The starting design was an 86-residue helical minibinder that lay against the calponin-homology (CH) domain of zebrafish [F-actin]-monooxygenase mical2b. All structures and outcomes here come from computation and interface scoring, not from experiments.

Target: EVRPGRLLLWCQNQTQDYRGVNVTDLNTSWRSGLALCALIHRQRPELIDFDSLNEADCAKNNQLAFDVAEREFGIQPVTTGKEMDAERGPDKLIMVLYLSKFYE

Starting design: SPEEEAQLAGMSPEEKAAYRLKVYIKVWEGLAANYPDVDKEDLDRRKNAALRAGKSPAEVAQILVEFAFEQAERLPLLVDYFREQQ

In silico complex, binder last:
């Protein structure tokens, strides 16, 4: 039996009930940028207008999340919104490194 | 890892190697930028030595794994990830 690790479980709990967000892994589920925006919104809802976001705007959504997290939480970006929207999708190791800062 | 292989499907061996090295360099930079309690001087020393020596992506990955385990109390989630990949 495979159980989600503590980071994945935490991300699932934090993003629960957000429109268009269904976190099932630490890479593919994050492509649209809605999951990252939801993490930020859960902590500080005034920072992200979540209802205005379109899941098709992958690069834009992710870049917004990176910029807001850097400005408000001091978390330095490790990648770009453009790279998150790349054909291959986000890299799991990069996501583990980045999301670990939110978990802390 | 199976997820990593799925993400890299359709790439040539040269493209896979370049992509993996790019990822590992980003990880080194992210550790330096976001984890002030790790031994940044040692991390930078290992990075610079590996780049000067032209280490393969697999060798670079192993250096990162070793560093993460040495710094495990400061990098618990990254260590969790590496344990799952082994």
């Amino acid at each position: 039996e495979v159980r989600p690790g503590r980071l994945l479980l935490w991300c699932q709990n934090q993003t629960q009930d957000y429109r268009g967000v269904n976190v099932t892994d630490l890479n593919t589920s994050w492509r649209s940028g809605l999951a990252l925006c939801a993490l930020i919104h859960r902590q500080r809802p005034e920072l992200i207008d979540f209802d205005s976001l379109n899941e098709a705007d992958c690069a834009k959504n992710n870049q917004l999340a990176f910029d807001v997290a850097e400005r408000e939480f001091g978390i330095q970006p490790v990648t770009t919104g453009k790279e998150m929207d790349a054909e291959r999708g986000p890299d799991k190791l990069i996501m583990v490194l980045y999301l670990s800062k939110f978990y802390e | 890892s199976p997820e990593e292989e799925a993400q890299l499907a359709g790439m040539s061996p040269e493209e896979k190697a370049a992509y993996r090295l790019k990822v590992y360099i980003k990880v080194w930079e992210g550790l330096a930028a976001n984890y002030p309690d790790v031994d940044k001087e040692d991390l930078d020393r290992r990075k610079n030595a590996a780049l000067r020596a032209g280490k393969s992506p697999a060798e670079v990955a192993q250096i990162l794994v070793e560093f993460a385990f040495e710094q495990a109390e400061r990098l618990p989630l990254l260590v969790d990830y590496f344990r799952e990949q082994q």

On the binder's second helix, V23, Y24, V27 and L31 covered a hydrophobic patch formed by target L93, I94 and L97. Binder K26 paired with target E83, while binder N34 and Y35 rested against target K101. On the fifth helix, L77 nestled among target R6, L7, S100 and Y103, with binder Y81 and F82 reaching target L93.

The first step changed L to A at position 77 and D to E at position 80, where the aspartate had formed a salt bridge with target R6. The variant was far inferior by the score and could not be placed reliably on the target. Lost leucine bulk was a plausible cause, since the other mutation preserved the charge.

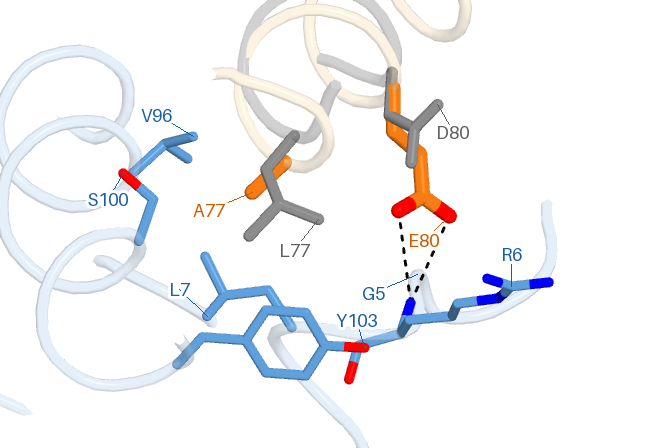
L to A at 77 and D to E at 80 near target R6, L7 and Y103, with old side chains gray, new ones orange and target residues blue. Each close-up shows one of several predicted models, with close polar atoms joined by dashes; the text follows the consensus of the predictions, so the two can differ.

Next came E to D at position 3, A to R at 32 and D to E at 80. Binder E3 had grazed target N27, A32 had no stable contact, and D80 had paired with target R6. This design was predicted to bind better and became the baseline. E80 kept the bridge, and D3 gained one with target K92, which may explain the improvement. Glutamate was evidently tolerated at 80, pointing to the alanine as the earlier problem.

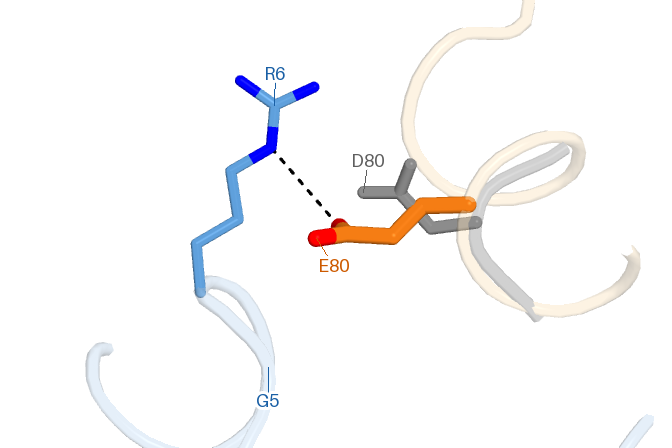
D to E at 80 beside target G5 and R6.

The third step changed G to L at position 30, N to Q at 34 and L to I at 77, the leucine beside target Y103. G30 had brushed target V78 and L97, and N34 had hydrogen-bonded to target Q76 and K101. The mutations were expected to reduce affinity sharply. L30 met target V78, but Q34 lost the hydrogen bonds and I77 shifted to target V2, R3, P4 and V96. Even conservative swaps alter length or branching, and either could have spoiled the fit.

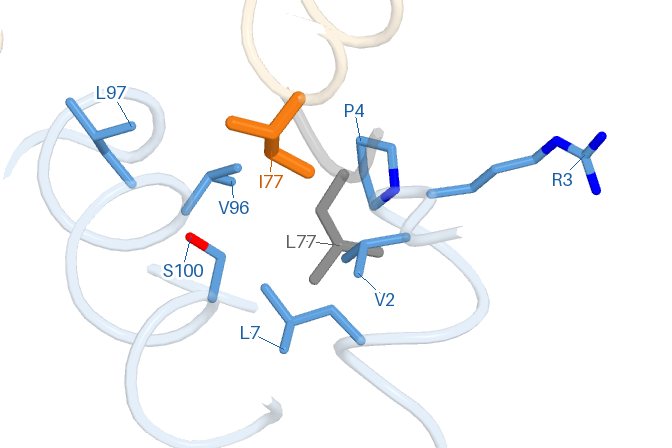
L to I at 77 with target V2, R3, P4 and V96.

Another step changed L to I at position 31, which touched target L97, and E to D at 80, the partner of target R6. The score was essentially unchanged, and the baseline stayed. Both contacts survived, suggesting some latitude in side-chain shape here.

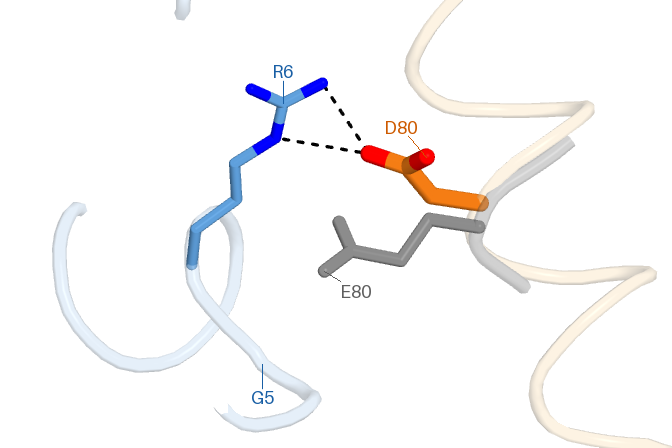
E to D at 80 beside target G5 and R6.

Then came P to S at position 2 and K to M at 47, neither in steady contact with the target. The result was superior by the score, and both were carried forward. The new residues also lacked steady contacts, so the interface offered no explanation.

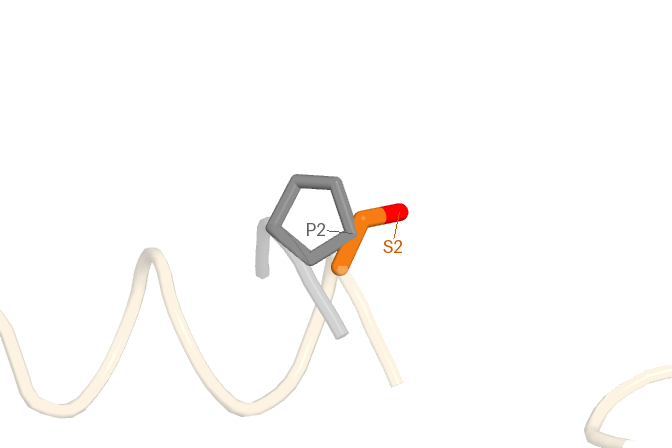
P to S at 2, with no target residue close enough to draw.

The sixth step combined G to E at position 30, Y to Q at 35 and L to I at 78. G30 and L78 had only skimmed the target, whereas Y35 had lain against target L97 and K101 and hydrogen-bonded to the L97 backbone. Predicted binding was far worse. E30 gained a salt bridge with target K101 and I78 reached target L97, but Q35 merely grazed target E104, and binder L31, A33 and N34 each lost an interaction. The additions apparently could not offset the disruption around the missing ring.

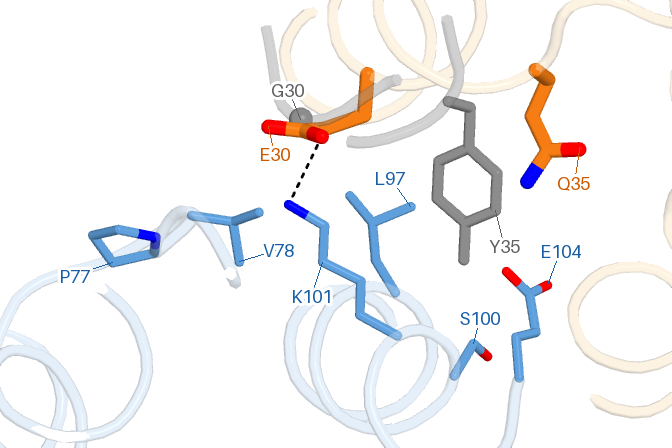
G to E at 30 and Y to Q at 35 near target V78, L97, K101 and E104.

The next step changed Y to V at position 24, Y to R at 35 and P to A at 76. Y24 had covered target L93, Y35 had touched target L97 and K101, and P76 had brushed target R6. The variant was inferior by the score. V24 lost contact, while R35 paired with target E104 but sat close to the positive target K101. Lost packing and charge repulsion could both have contributed.

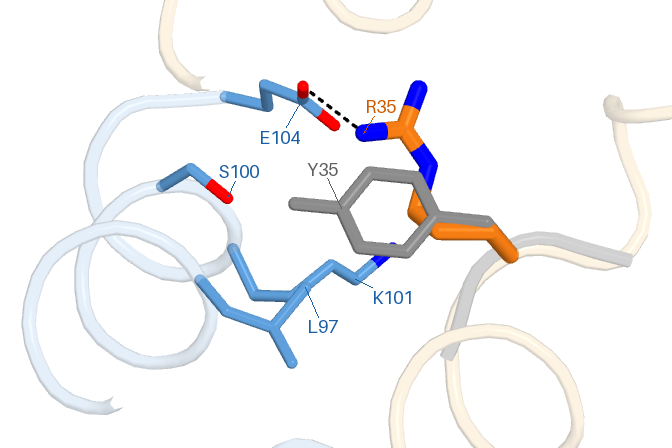
Y to R at 35 near target L97, K101 and E104.

M to Y at position 11 came with K to L at 26. M11 had rested on target R88, and K26 had engaged target T79, E83 and I94. Expected affinity was about the same, and neither was kept. L26 retained only the packing against target I94, and Y11 hardly reached target R88, which binder Y19 now covered. Either that compensated, or the lysine's hydrogen bond and salt bridge added little.

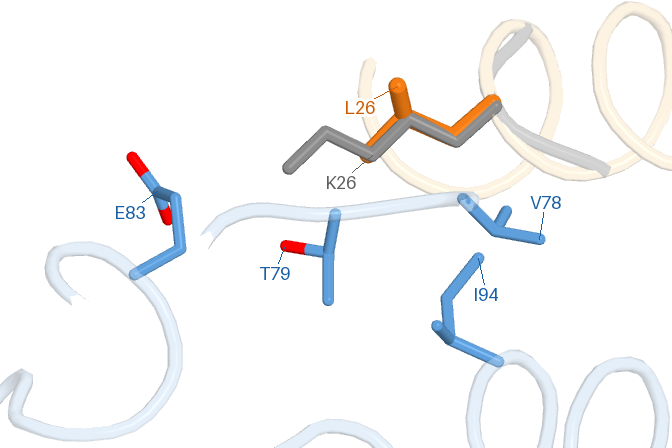
K to L at 26 near target T79, E83 and I94.

The ninth step changed Y to H at position 19, which had grazed target D91, and E to Y at 80, the acid paired with target R6. The design was predicted to bind worse. H19 hydrogen-bonded to target D91 and Y80 met target P4, but the salt bridge vanished, as did binder L77's contact with target R6. A neutral ring was probably a poorer partner for that arginine.

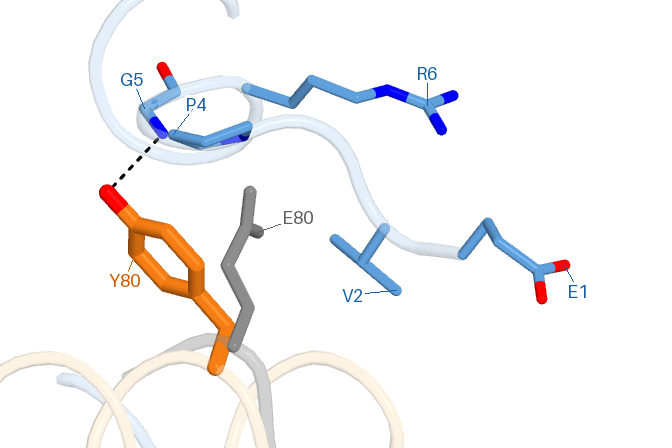
E to Y at 80 near target V2, P4 and R6.

Next were D to E at position 3, R to K at 46 and L to E at 77. D3 had paired with target K92, R46 had no stable contact, and L77 had filled its niche by target L7 and Y103. The variant was far inferior by the score. E3 kept its bridge. E77 hydrogen-bonded to the backbone of target R6 and L7 but left S100 and Y103, and binder E80 lost its bridge. Polar bonds seemed a poor substitute for leucine's packing.

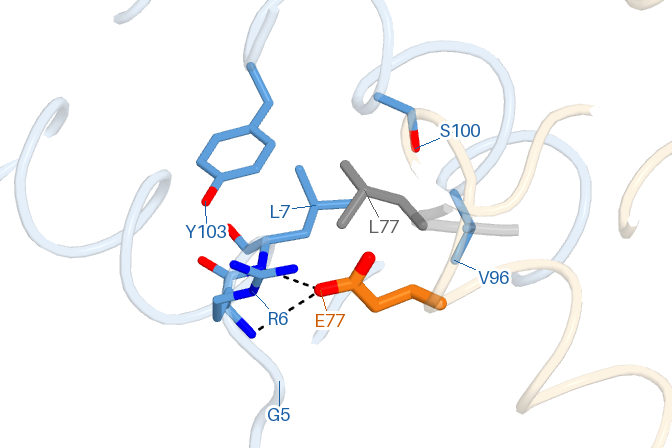
L to E at 77 near target R6, L7, S100 and Y103.

The following step changed P to Q at position 76, lightly touching target R6, and Y to T at 81, which lay across target K92, L93 and V96. Predicted affinity fell steeply. Q76 made no steady contact. T81 kept the tyrosine's partners, but binder V27 came away from target L93, among other shifts. A small side chain may touch the same residues while burying much less surface.

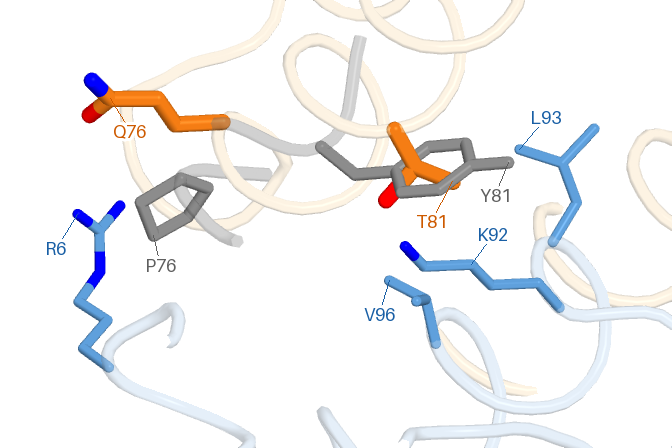
Y to T at 81 and P to Q at 76 with target R6, K92, L93 and V96.

The twelfth step changed K to A at position 26, Y to W at 35 and Y to Q at 81, whose target partners had included E83, K101 and L93, respectively. The result was far inferior by the score, with no dependable binding arrangement. Losing the ring at 81 may have hurt again, though its effect could not be separated from the others.

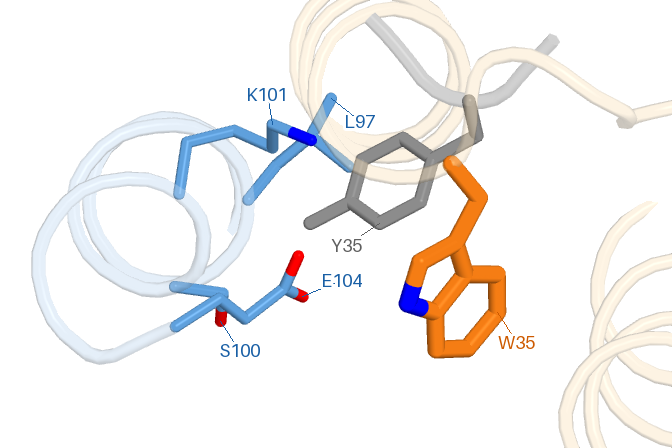
Y to W at 35, overlaid on the baseline pose near target L97, K101 and E104.

Then came A to S at position 17, M to Y at 47 and Q to A at 71, all without stable target contacts. The design was predicted to bind far worse, and its placement was uncertain. The contacts did not explain this, although an effect on the binder's fold was possible.

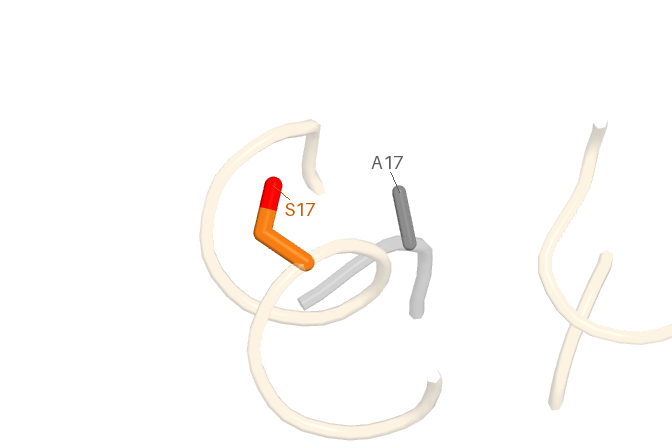
A to S at 17, overlaid on the baseline pose with no target residue nearby.

Another step changed V to N at position 23 and V to R at 27. The first valine had touched target D91 and I94, the second target L93 and L97. The pair was expected to reduce affinity greatly, and no reliable complex emerged. Polar and charged groups are costly to bury, which probably made them unsuitable for this hydrophobic patch.

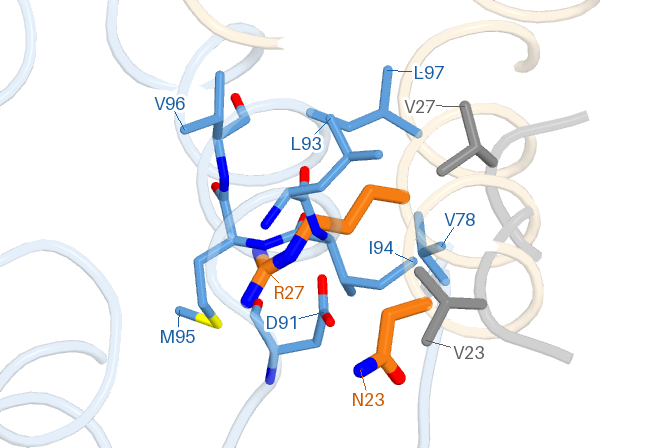
V to N at 23 and V to R at 27, overlaid on the baseline pose near target D91, L93, I94 and L97.

The fifteenth step changed R to K at position 46, S to P at 56 and E to K at 70, none steadily touching the target. The mutations were expected to enhance affinity and entered the baseline. They made no steady contacts themselves, but binder V23 gained target L93, Y35 traded its hold on target L97 for a hydrogen bond to target E104, and binder R74 approached the like-charged target K101. The benefit was presumably indirect and could not be assigned to one mutation.

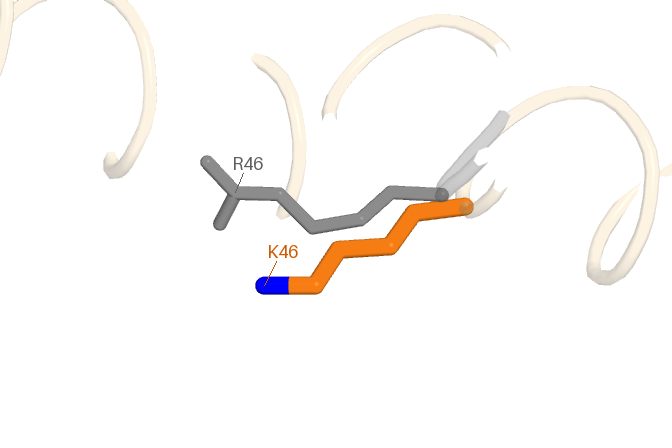
R to K at 46, with no target residue close enough to draw.

Next came E to L at position 29, A to S at 49 and L to A at 77. Only L77 had held steady contacts, with target R6, L7, S100 and Y103. Predicted binding was much worse. A77 reached only target L7, while the other two stayed out of contact. Binder E80 lost its bridge and F82 left target L93, suggesting that the leucine also helped seat its helix.

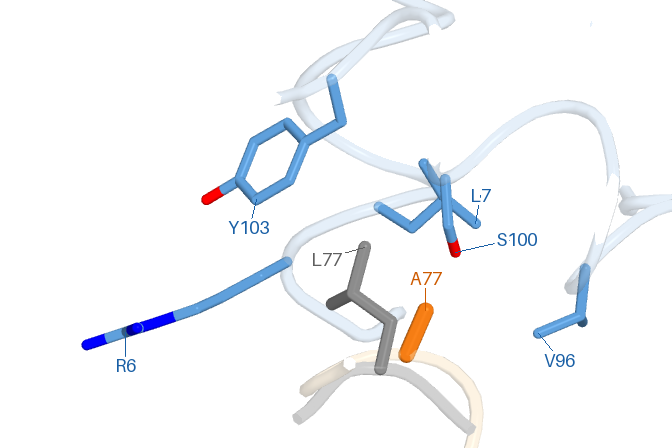
L to A at 77 near target R6, L7, S100 and Y103.

A further step changed K to H at position 26, V to L at 27 and L to M at 31. K26 had engaged target T79, E83 and I94, V27 target L93 and L97, and L31 target L97. By the score, the variant was far inferior. The hydrophobic contacts persisted, but H26 lost the hydrogen bond and salt bridge. Leucine at 26 had shed those without an evident penalty, so a poorer fit of the new side chains seemed the likelier cause.

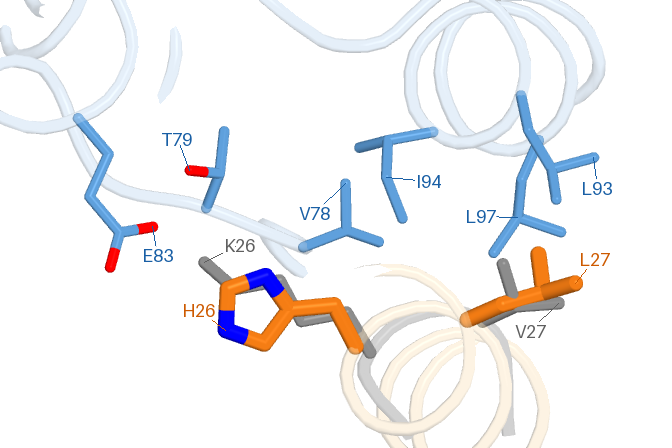
K to H at 26 and V to L at 27 near target T79, E83, L93, I94 and L97.

The best design came from the fifteenth step and was predicted to bind far better than the start, with a confidently modelled interface. It carried the new residues S2, D3, R32, K46, M47, P56, K70 and E80.

Final design: SSDEEAQLAGMSPEEKAAYRLKVYIKVWEGLRANYPDVDKEDLDRKMNAALRAGKPPAEVAQILVEFAFKQAERLPLLVEYFREQQ

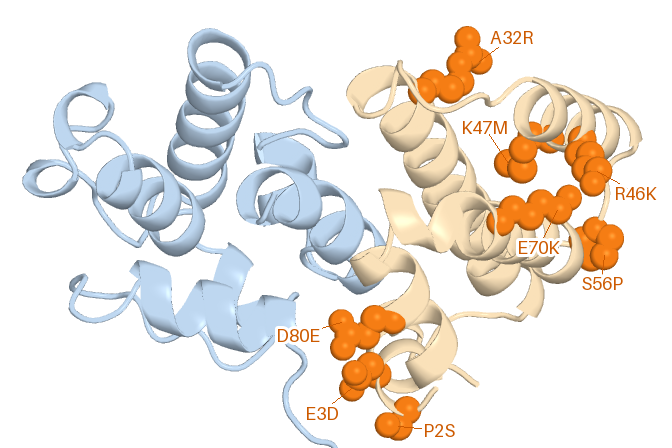
The final complex, with the target pale blue, the binder pale orange and side chains that differ from the start as orange spheres.

For this target, the predictions favor hydrophobic cover over its L93, I94 and L97, supplied by binder valines at 23 and 27, leucine or isoleucine at 31, and aromatic rings at 24, 81 and 82. Leucine at binder position 77 has the strongest support, since every variant replacing it fared far worse, though always alongside other mutations. Around that core, they favor acids at binder positions 80 and 3 facing target R6 and K92, and keeping binder N34 and Y35 beside target K101. They argue against shrinking the anchors, burying polar groups in the patch, or assuming that similar side chains and positions outside the interface are safe to swap.